Q: The target is 2-deoxy-D-gluconate 3-dehydrogenase from leotiomyceta, possibly one domain of it: MCREFAAYLLARDASEFPGGRRGSIINVGSLLTFQGGITVPAYAASKGGIGQLTKALSNDWLAKGINVNAIAPGYIATDMNTALIADADRNAGIMARIPAGRWGKPEDFKGAVVYLASQASSYVSGEVLTVDGGWMGR

The starting design is a 75-residue minibinder: MYFLVDISVLNSSYLESAMEFAIELLKELLANGEVNVIAPITVLYDEDDPDDEGSPLEVRLYYDGGELIIERRRR

The two are predicted to dock like this:
Amino acid sequence: MCREFAAYLLARDASEFPGGRRGSIINVGSLLTFQGGITVPAYAASKGGIGQLTKALSNDWLAKGINVNAIAPGYIATDMNTALIADADRNAGIMARIPAGRWGKPEDFKGAVVYLASQASSYVSGEVLTVDGGWMGR
Amino acid sequence: MYFLVDISVLNSSYLESAMEFAIELLKELLANGEVNVIAPITVLYDEDDPDDEGSPLEVRLYYDGGELIIERRRR
Repeated sequence: MCREFAAYLLARDASEFPGGRRGSIINVGSLLTFQGGITVPAYAASKGGIGQLTKALSNDWLAKGINVNAIAPGYIATDMNTALIADADRNAGIMARIPAGRWGKPEDFKGAVVYLASQASSYVSGEVLTVDGGWMGR
Repeated sequence: MYFLVDISVLNSSYLESAMEFAIELLKELLANGEVNVIAPITVLYDEDDPDDEGSPLEVRLYYDGGELIIERRRR
């Protein structure tokens, strides 16, 4: 999808982009945590090098007006996983390992996505923004 | 400007949760005046098509004319 999207943007007339910025790609890694945030997903391990891919795409496309960044989410609670979150022993075990002391929720990513999808982040590219309540910084 | 929120999930059991997340994000982006947003969700291992050789299931979510569009496609 990223290459297809970039090809579409690069084929469009430059006059459509008076500031030179054509678009932004935001890769959301490790979405397996959205299924309740209790399972450490194999997705992150199977996709190894998401940071290197993000840098490579940024190196190819940023000079052409396309920012490329990634968001790495932590454990996220969803409505579908309410019963598992109510499991006091399992919930306590996971929360003890999250420095923020709580599950993430979709609202926790709103600002990061809006920021990366706005003019305020025009100089931000090739980065992986970790939104995980401090999990990876332990 | 144009925005791609590219989402990947391991298999189809995660698809509904990823779609709920994508819908919430698209609503927030539109409320902040950002237009021309597409959120593709790629299912990496589709259990319902075990012989799928290099054509992963993709679900694309975007707004067109104020309407939420959900397109299912194989590449």

How does it sit on the target?

A: Structures and outcomes alike are computed here, with nothing measured in a lab. The binder's first strand pairs with a target strand, with binder Tyr2, Leu4 and Asp6 making backbone hydrogen bonds to target Arg22, Ser24, Ile26 and Val28. Its first helix covers a largely nonpolar surface that includes target Phe34, Pro106, Phe109 and Val113.

Q: In that helix, binder Tyr14 rests against target Leu32 and Gln35. Would you expect p.Tyr14Leu to loosen the binder's hold?

A: Yes, the predicted hold loosens, and the start remains the working design, the best so far, on which each trial builds. The variant cannot be placed reliably, so contacts offer no explanation.

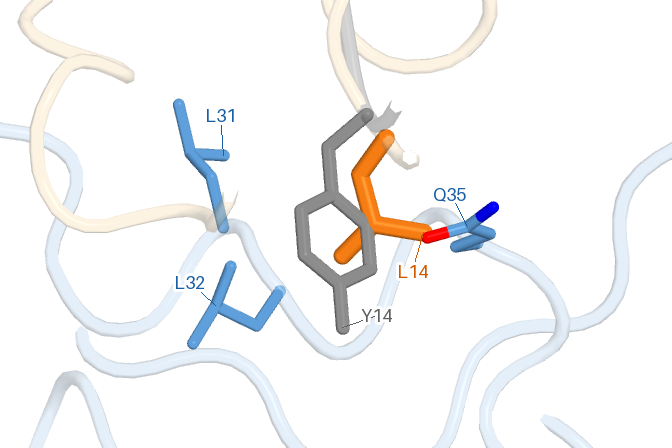
Replacement p.Tyr14Leu, overlaid on the earlier pose, with the old side chain gray, the new one orange, and target Leu31, Leu32 and Gln35 blue. Throughout, dashed lines are the polar contacts of just the one model drawn; the discussion ignores those that don't recur across predictions.

Q: Binder Leu29 touches target Val113 and Val114, binder Ile38 touches target Phe5, and binder Arg73 has no steady partner. Does p.Leu29Phe/p.Ile38Lys/p.Arg73His leave the target bound more firmly?

A: No, less firmly, by prediction, and with no dependable pose. Extra bulk or a charge against nonpolar surface could be responsible, but the effects cannot be separated.

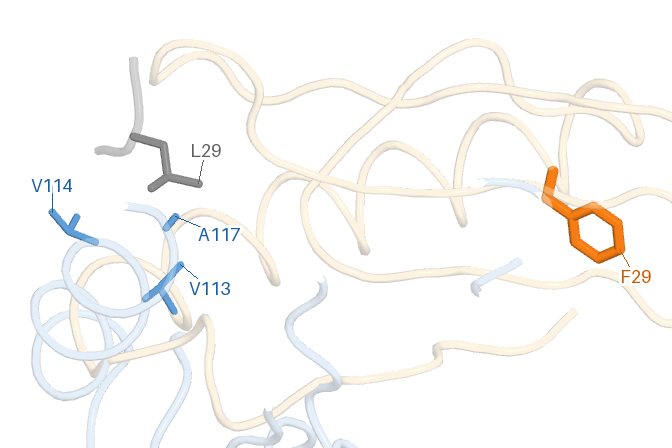
Replacement p.Leu29Phe, overlaid on the earlier pose, near target Val113, Val114 and Ala117.

Q: Up, down or flat: binding after p.Leu29Met alone, beside those same target valines?

A: Predicted binding goes down. The pose is uncertain, though leucine's compact, branched shape may suit this patch better than a flexible methionine.

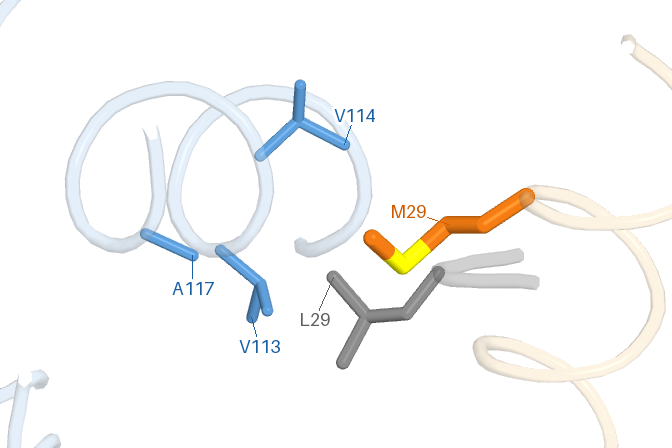
Replacement p.Leu29Met beside target Val113, Val114 and Ala117.

Q: Binder Met1 lies against target Arg21 and Gln119. Is the p.Met1Glu variant tighter or looser than the working design?

A: Looser, as modelled, with no trustworthy placement. Glutamate could in principle pair with arginine, but methionine's packing may matter more.

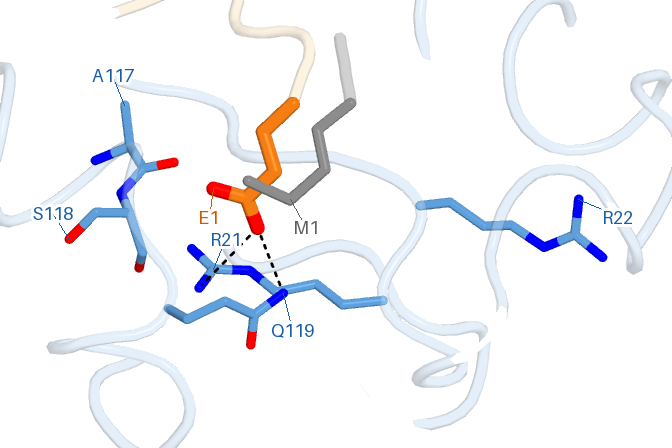
Replacement p.Met1Glu near target Arg21, Arg22 and Gln119.

Q: Binder Glu16, in the helix, contacts target Met80. What do you predict for complex formation with p.Glu16Arg?

A: It is predicted to be disfavored. No clear pose emerges to show why reversing this charge hurts.

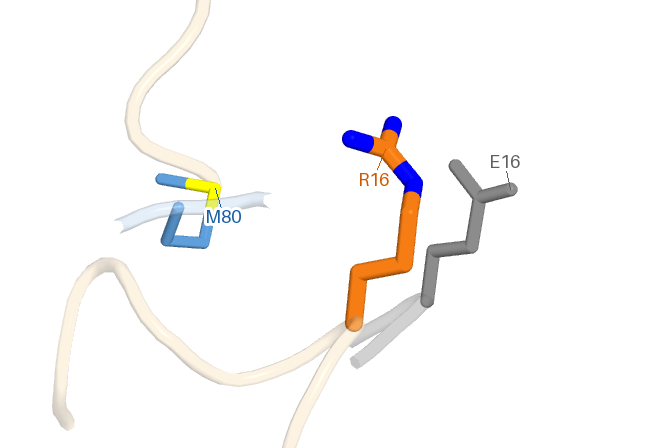
Replacement p.Glu16Arg beside target Met80.

Q: Binder Pro40, in the second strand, touches target Met1. How would you rate p.Pro40Ala?

A: Beneficial, most likely: predicted binding improves, and this becomes the working design. Alanine still touches target Met1, and the only new neighbors are like charges, binder Glu58 and target Glu4. The gain probably comes from the backbone, since proline lacks an amide hydrogen and fits strands poorly.

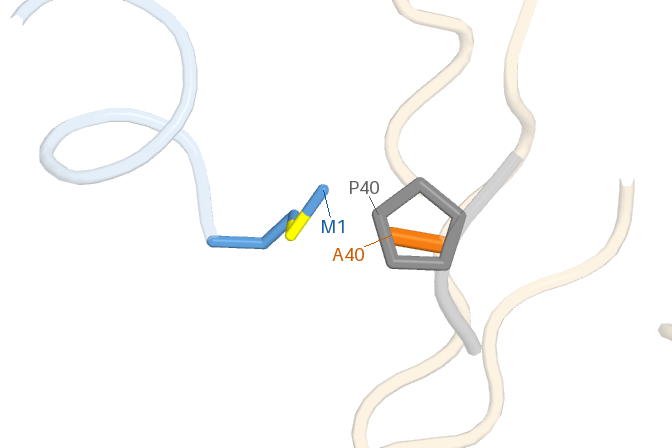
Replacement p.Pro40Ala beside target Met1.

Q: Binder Tyr14 now leans on target Phe34 and Gln35. Would you expect p.Tyr14Glu to loosen the hold?

A: No, the predicted hold is about unchanged, and tyrosine stays. Glutamate only grazes target Leu31, so the ring seems dispensable in this design. That leaves leucine's earlier loss unexplained.

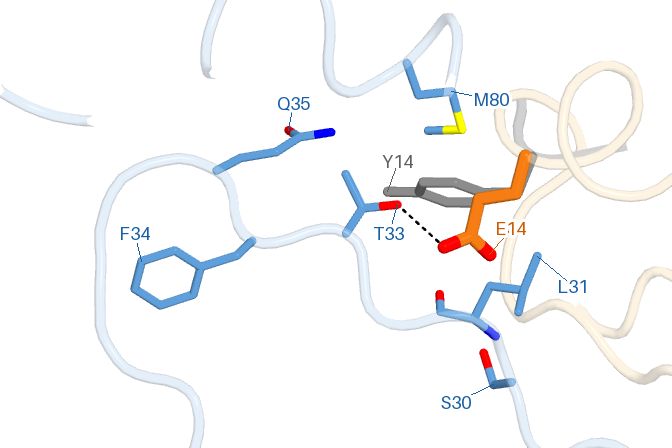
Replacement p.Tyr14Glu near target Leu31, Phe34 and Gln35.

Q: Binder Glu20 sits near target Asp79, binder Phe21 contacts target Phe34, Pro106 and Phe109, and binder Glu28 meets target Lys110 and Val114. Does p.Glu20Val/p.Phe21Tyr/p.Glu28Asp bind more firmly?

A: No, less firmly in the prediction. Valine finds no steady partner, tyrosine keeps only target Pro106, and aspartate forms a salt bridge with target Lys110 while binder Glu24 loses its own. A hydroxyl may be unwelcome among the target's phenylalanines, though this trial does not isolate it.

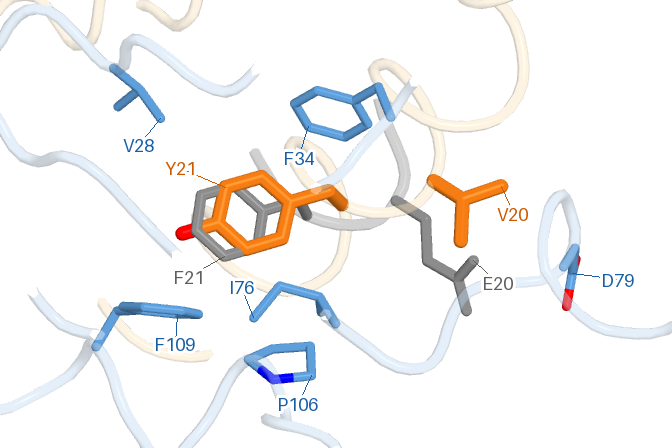
Replacements p.Phe21Tyr/p.Glu20Val near target Phe34, Asp79, Pro106 and Phe109.

Q: Binder Ala40 touches target Met1. Is binding up, down or flat after p.Ala40Leu?

A: Flat, as computed, so alanine stays. Leucine reaches target Met1 while binder Leu4 and Arg60 lose it, perhaps an even trade.

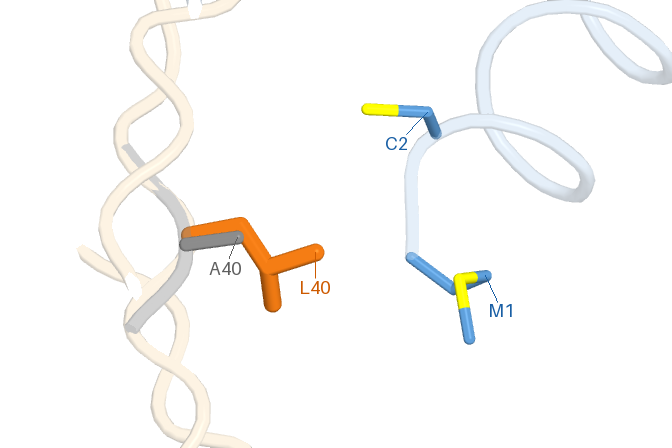
Replacement p.Ala40Leu beside target Met1 and Cys2.

Q: Binder Glu24 pairs with target Lys110, binder Leu25 contacts target Phe109 and Val113, and binder Glu34, in a loop, has no regular contact. Is p.Glu24Val/p.Leu25Gln/p.Glu34Tyr tighter or looser?

A: Tighter, by prediction, and all three enter the working design. Valine nestles against target Pro106, Glu107 and Lys110, and binder Glu28 takes over the salt bridge. Glutamine keeps leucine's contacts and adds a hydrogen bond to the backbone of target Pro106, while tyrosine brushes target Ala117 and Ser118. The added packing and hydrogen bond plausibly help, but no single replacement can be credited.

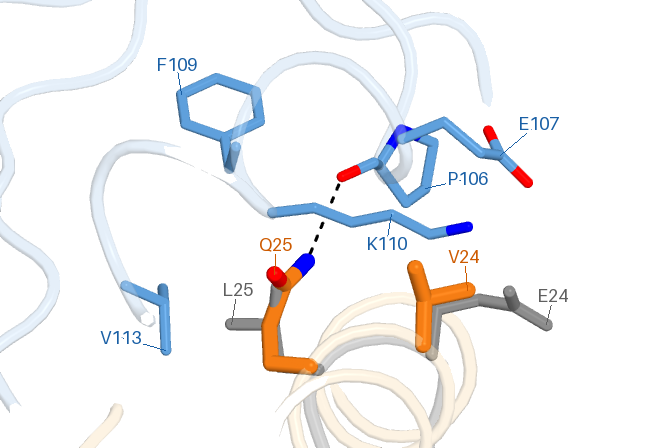
Replacements p.Leu25Gln/p.Glu24Val near target Pro106, Glu107, Phe109, Lys110 and Val113.

Q: Binder Leu4 sits among target Met1, Cys2, Phe5 and Ile25. How should p.Leu4Ile affect complex formation?

A: It is predicted to be disfavored. The strand pairing survives, but contact with target Met1 and Cys2 goes. Isoleucine branches closer to the backbone and apparently cannot fill the same space.

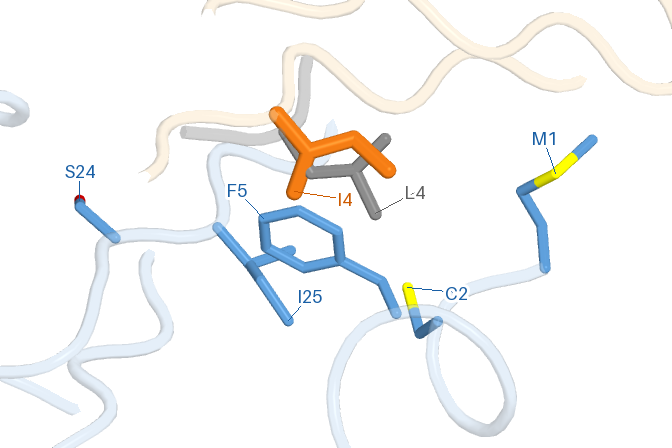
Replacement p.Leu4Ile among target Met1, Cys2, Phe5 and Ile25.

Q: Binder Val24 meets target Pro106, Glu107 and Lys110. How would you rate p.Val24Trp?

A: Most likely harmful to predicted binding. Tryptophan misses target Lys110, and binder Phe21 loses a contact with target Ile76, suggesting that the large ring disturbs how the helix sits.

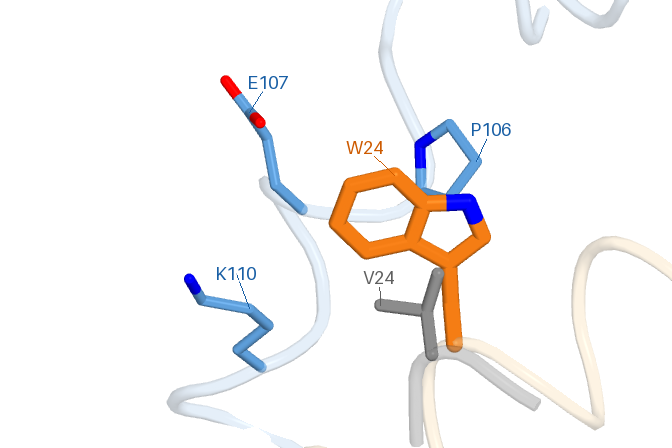
Replacement p.Val24Trp beside target Pro106, Glu107 and Lys110.

Q: Would you expect p.Ala40Val, at the contact with target Met1, to loosen the hold?

A: No, the modelled hold is much the same, and alanine remains. Valine makes the same contact, so its extra bulk seems to add nothing.

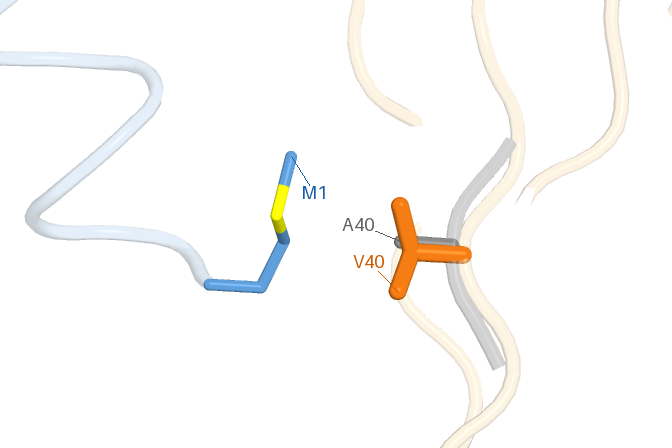
Replacement p.Ala40Val beside target Met1.

Q: Binder Tyr14 touches target Phe34 and Gln35, binder Val24 the patch around target Pro106, and binder Ala40 target Met1. Does p.Tyr14Glu/p.Val24Glu/p.Ala40Glu hold the target more firmly?

A: No, about as firmly in the prediction, so none is kept. Binder Glu14 and Glu40 retain the old contacts, while binder Glu24 bridges to target Lys110 in place of binder Glu28. Swapping one salt bridge for another may explain part of the tie.

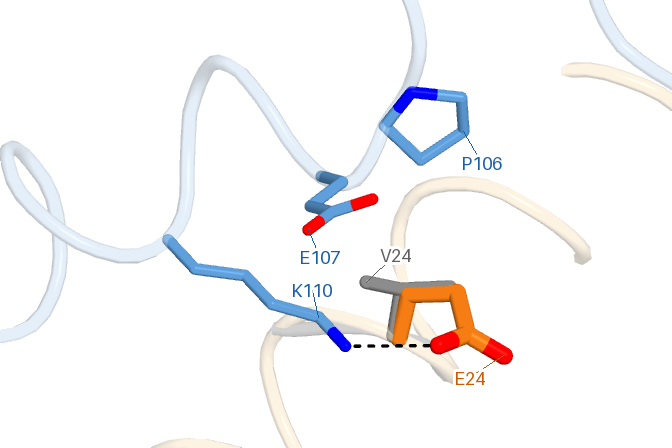
Replacement p.Val24Glu beside target Pro106, Glu107 and Lys110.

Q: Binder Tyr2 lies among target Phe5, Tyr8, Leu9, Arg12 and Phe17, hydrogen bonding to the arginine. Up, down or flat after p.Tyr2Phe?

A: Predicted binding is flat, and tyrosine stays. Phenylalanine keeps the packing and backbone bonds, losing only the hydrogen bond to target Arg12, so the hydroxyl appears to contribute little.

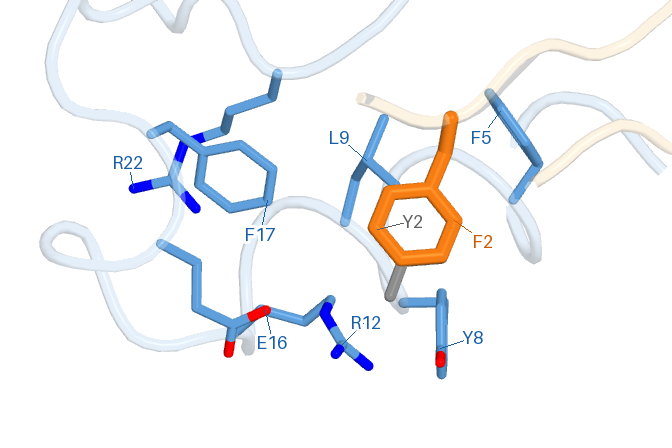
Replacement p.Tyr2Phe among target Phe5, Tyr8, Leu9, Arg12 and Phe17.

Q: Binder Glu20 is close to another negative charge, target Asp79. Is p.Glu20Arg tighter or looser?

A: Neither; computed affinity roughly matches the working design. Arginine removes the like-charge pairing but only skims the aspartate, so any repulsion was probably mild.

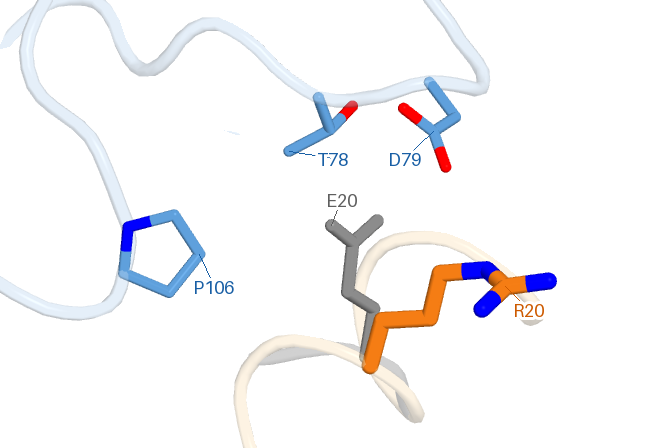
Replacement p.Glu20Arg near target Thr78, Asp79 and Pro106.

Q: What do you predict for p.Glu20Lys, facing that same target aspartate?

A: Complex formation is predicted to be essentially unaffected, so glutamate stays. Lysine forms a salt bridge with target Asp79, but binder Ser17 loses its hydrogen bond to target Thr78. These may cancel, or charge may matter little here.

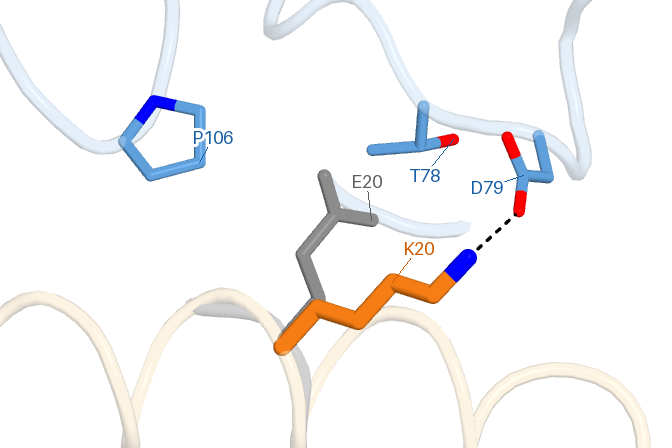
Replacement p.Glu20Lys near target Thr78, Asp79 and Pro106.

Q: Binder Phe3, in the first strand, contacts target Ser24 and Ala117. How would you rate p.Phe3Ile?

A: Most likely beneficial to predicted binding, and it joins the working design. Isoleucine keeps only target Ala117, but binder Val9 and Leu10 now reach target Phe34 and Leu31, respectively. A smaller side chain that favors strands may let the whole segment settle better.

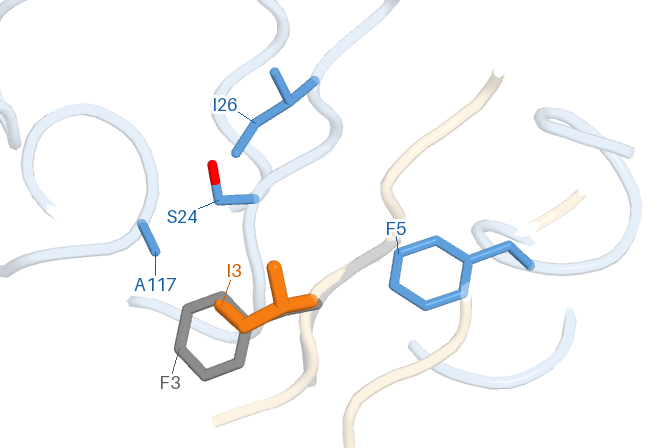
Replacement p.Phe3Ile near target Phe5, Ser24, Ile26 and Ala117.

Q: Binder Met1 now touches target Arg21, Gly23 and Ser24, and binder Val9 touches target Phe34. Binder Ser17 contacts target Phe34, Thr78 and Met80, hydrogen bonding to the threonine. Would you expect p.Met1Leu/p.Val9Ala/p.Ser17Ala to loosen the hold?

A: Yes, it is predicted to loosen. Leucine misses target Ser24, both alanines lose target Phe34, and the hydrogen bond disappears. Thinner packing around that phenylalanine is a plausible cause, though the blame cannot be divided.

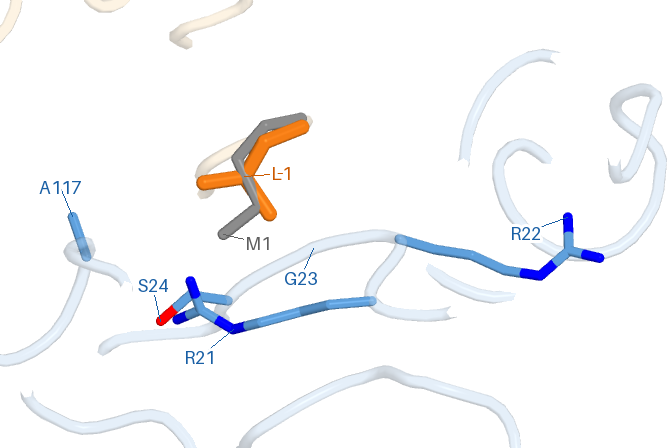
Replacement p.Met1Leu near target Arg21, Gly23 and Ser24.

Q: Which design comes out best overall?

A: The one carrying p.Phe3Ile/p.Glu24Val/p.Leu25Gln/p.Glu34Tyr/p.Pro40Ala. It is predicted to bind far better than the start, with a confidently modelled interface: MYILVDISVLNSSYLESAMEFAIVQLKELLANGYVNVIAAITVLYDEDDPDDEGSPLEVRLYYDGGELIIERRRR

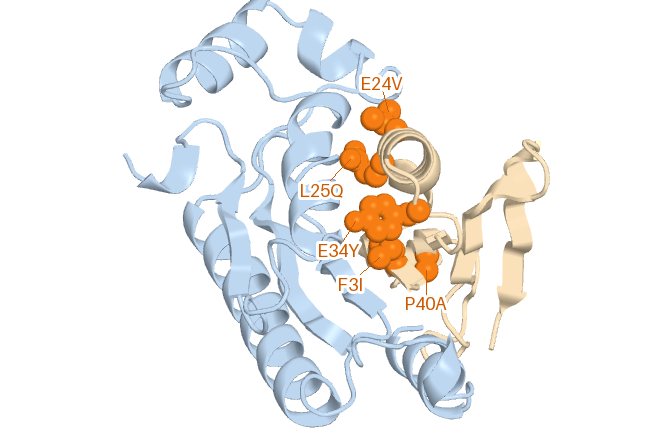
The final complex, with the target pale blue, the binder pale orange, and side chains that differ from the start as orange spheres.

Q: What does this target want from a binder?

A: The predictions favor a strand paired along target Arg22 to Val28, with an aromatic ring at binder position 2, isoleucine at 3 and leucine at 4, preceded by methionine. The neighboring strand does better without proline at binder position 40, where several other side chains serve about equally.

On the helix, they favor binder Phe21 against target Phe34 and Phe109, and binder Leu29 against target Val113 and Val114. Binder Val24 and Gln25, near target Pro106, are favored as a group with binder Tyr34, while charge at binder position 20 makes little difference.

They argue against leucine at binder position 14, arginine at 16, tryptophan at 24 and methionine at 29, as well as glutamate at 1 and isoleucine at 4. Less certainly, since those trials combine replacements, they also disfavor giving up contact with target Phe34.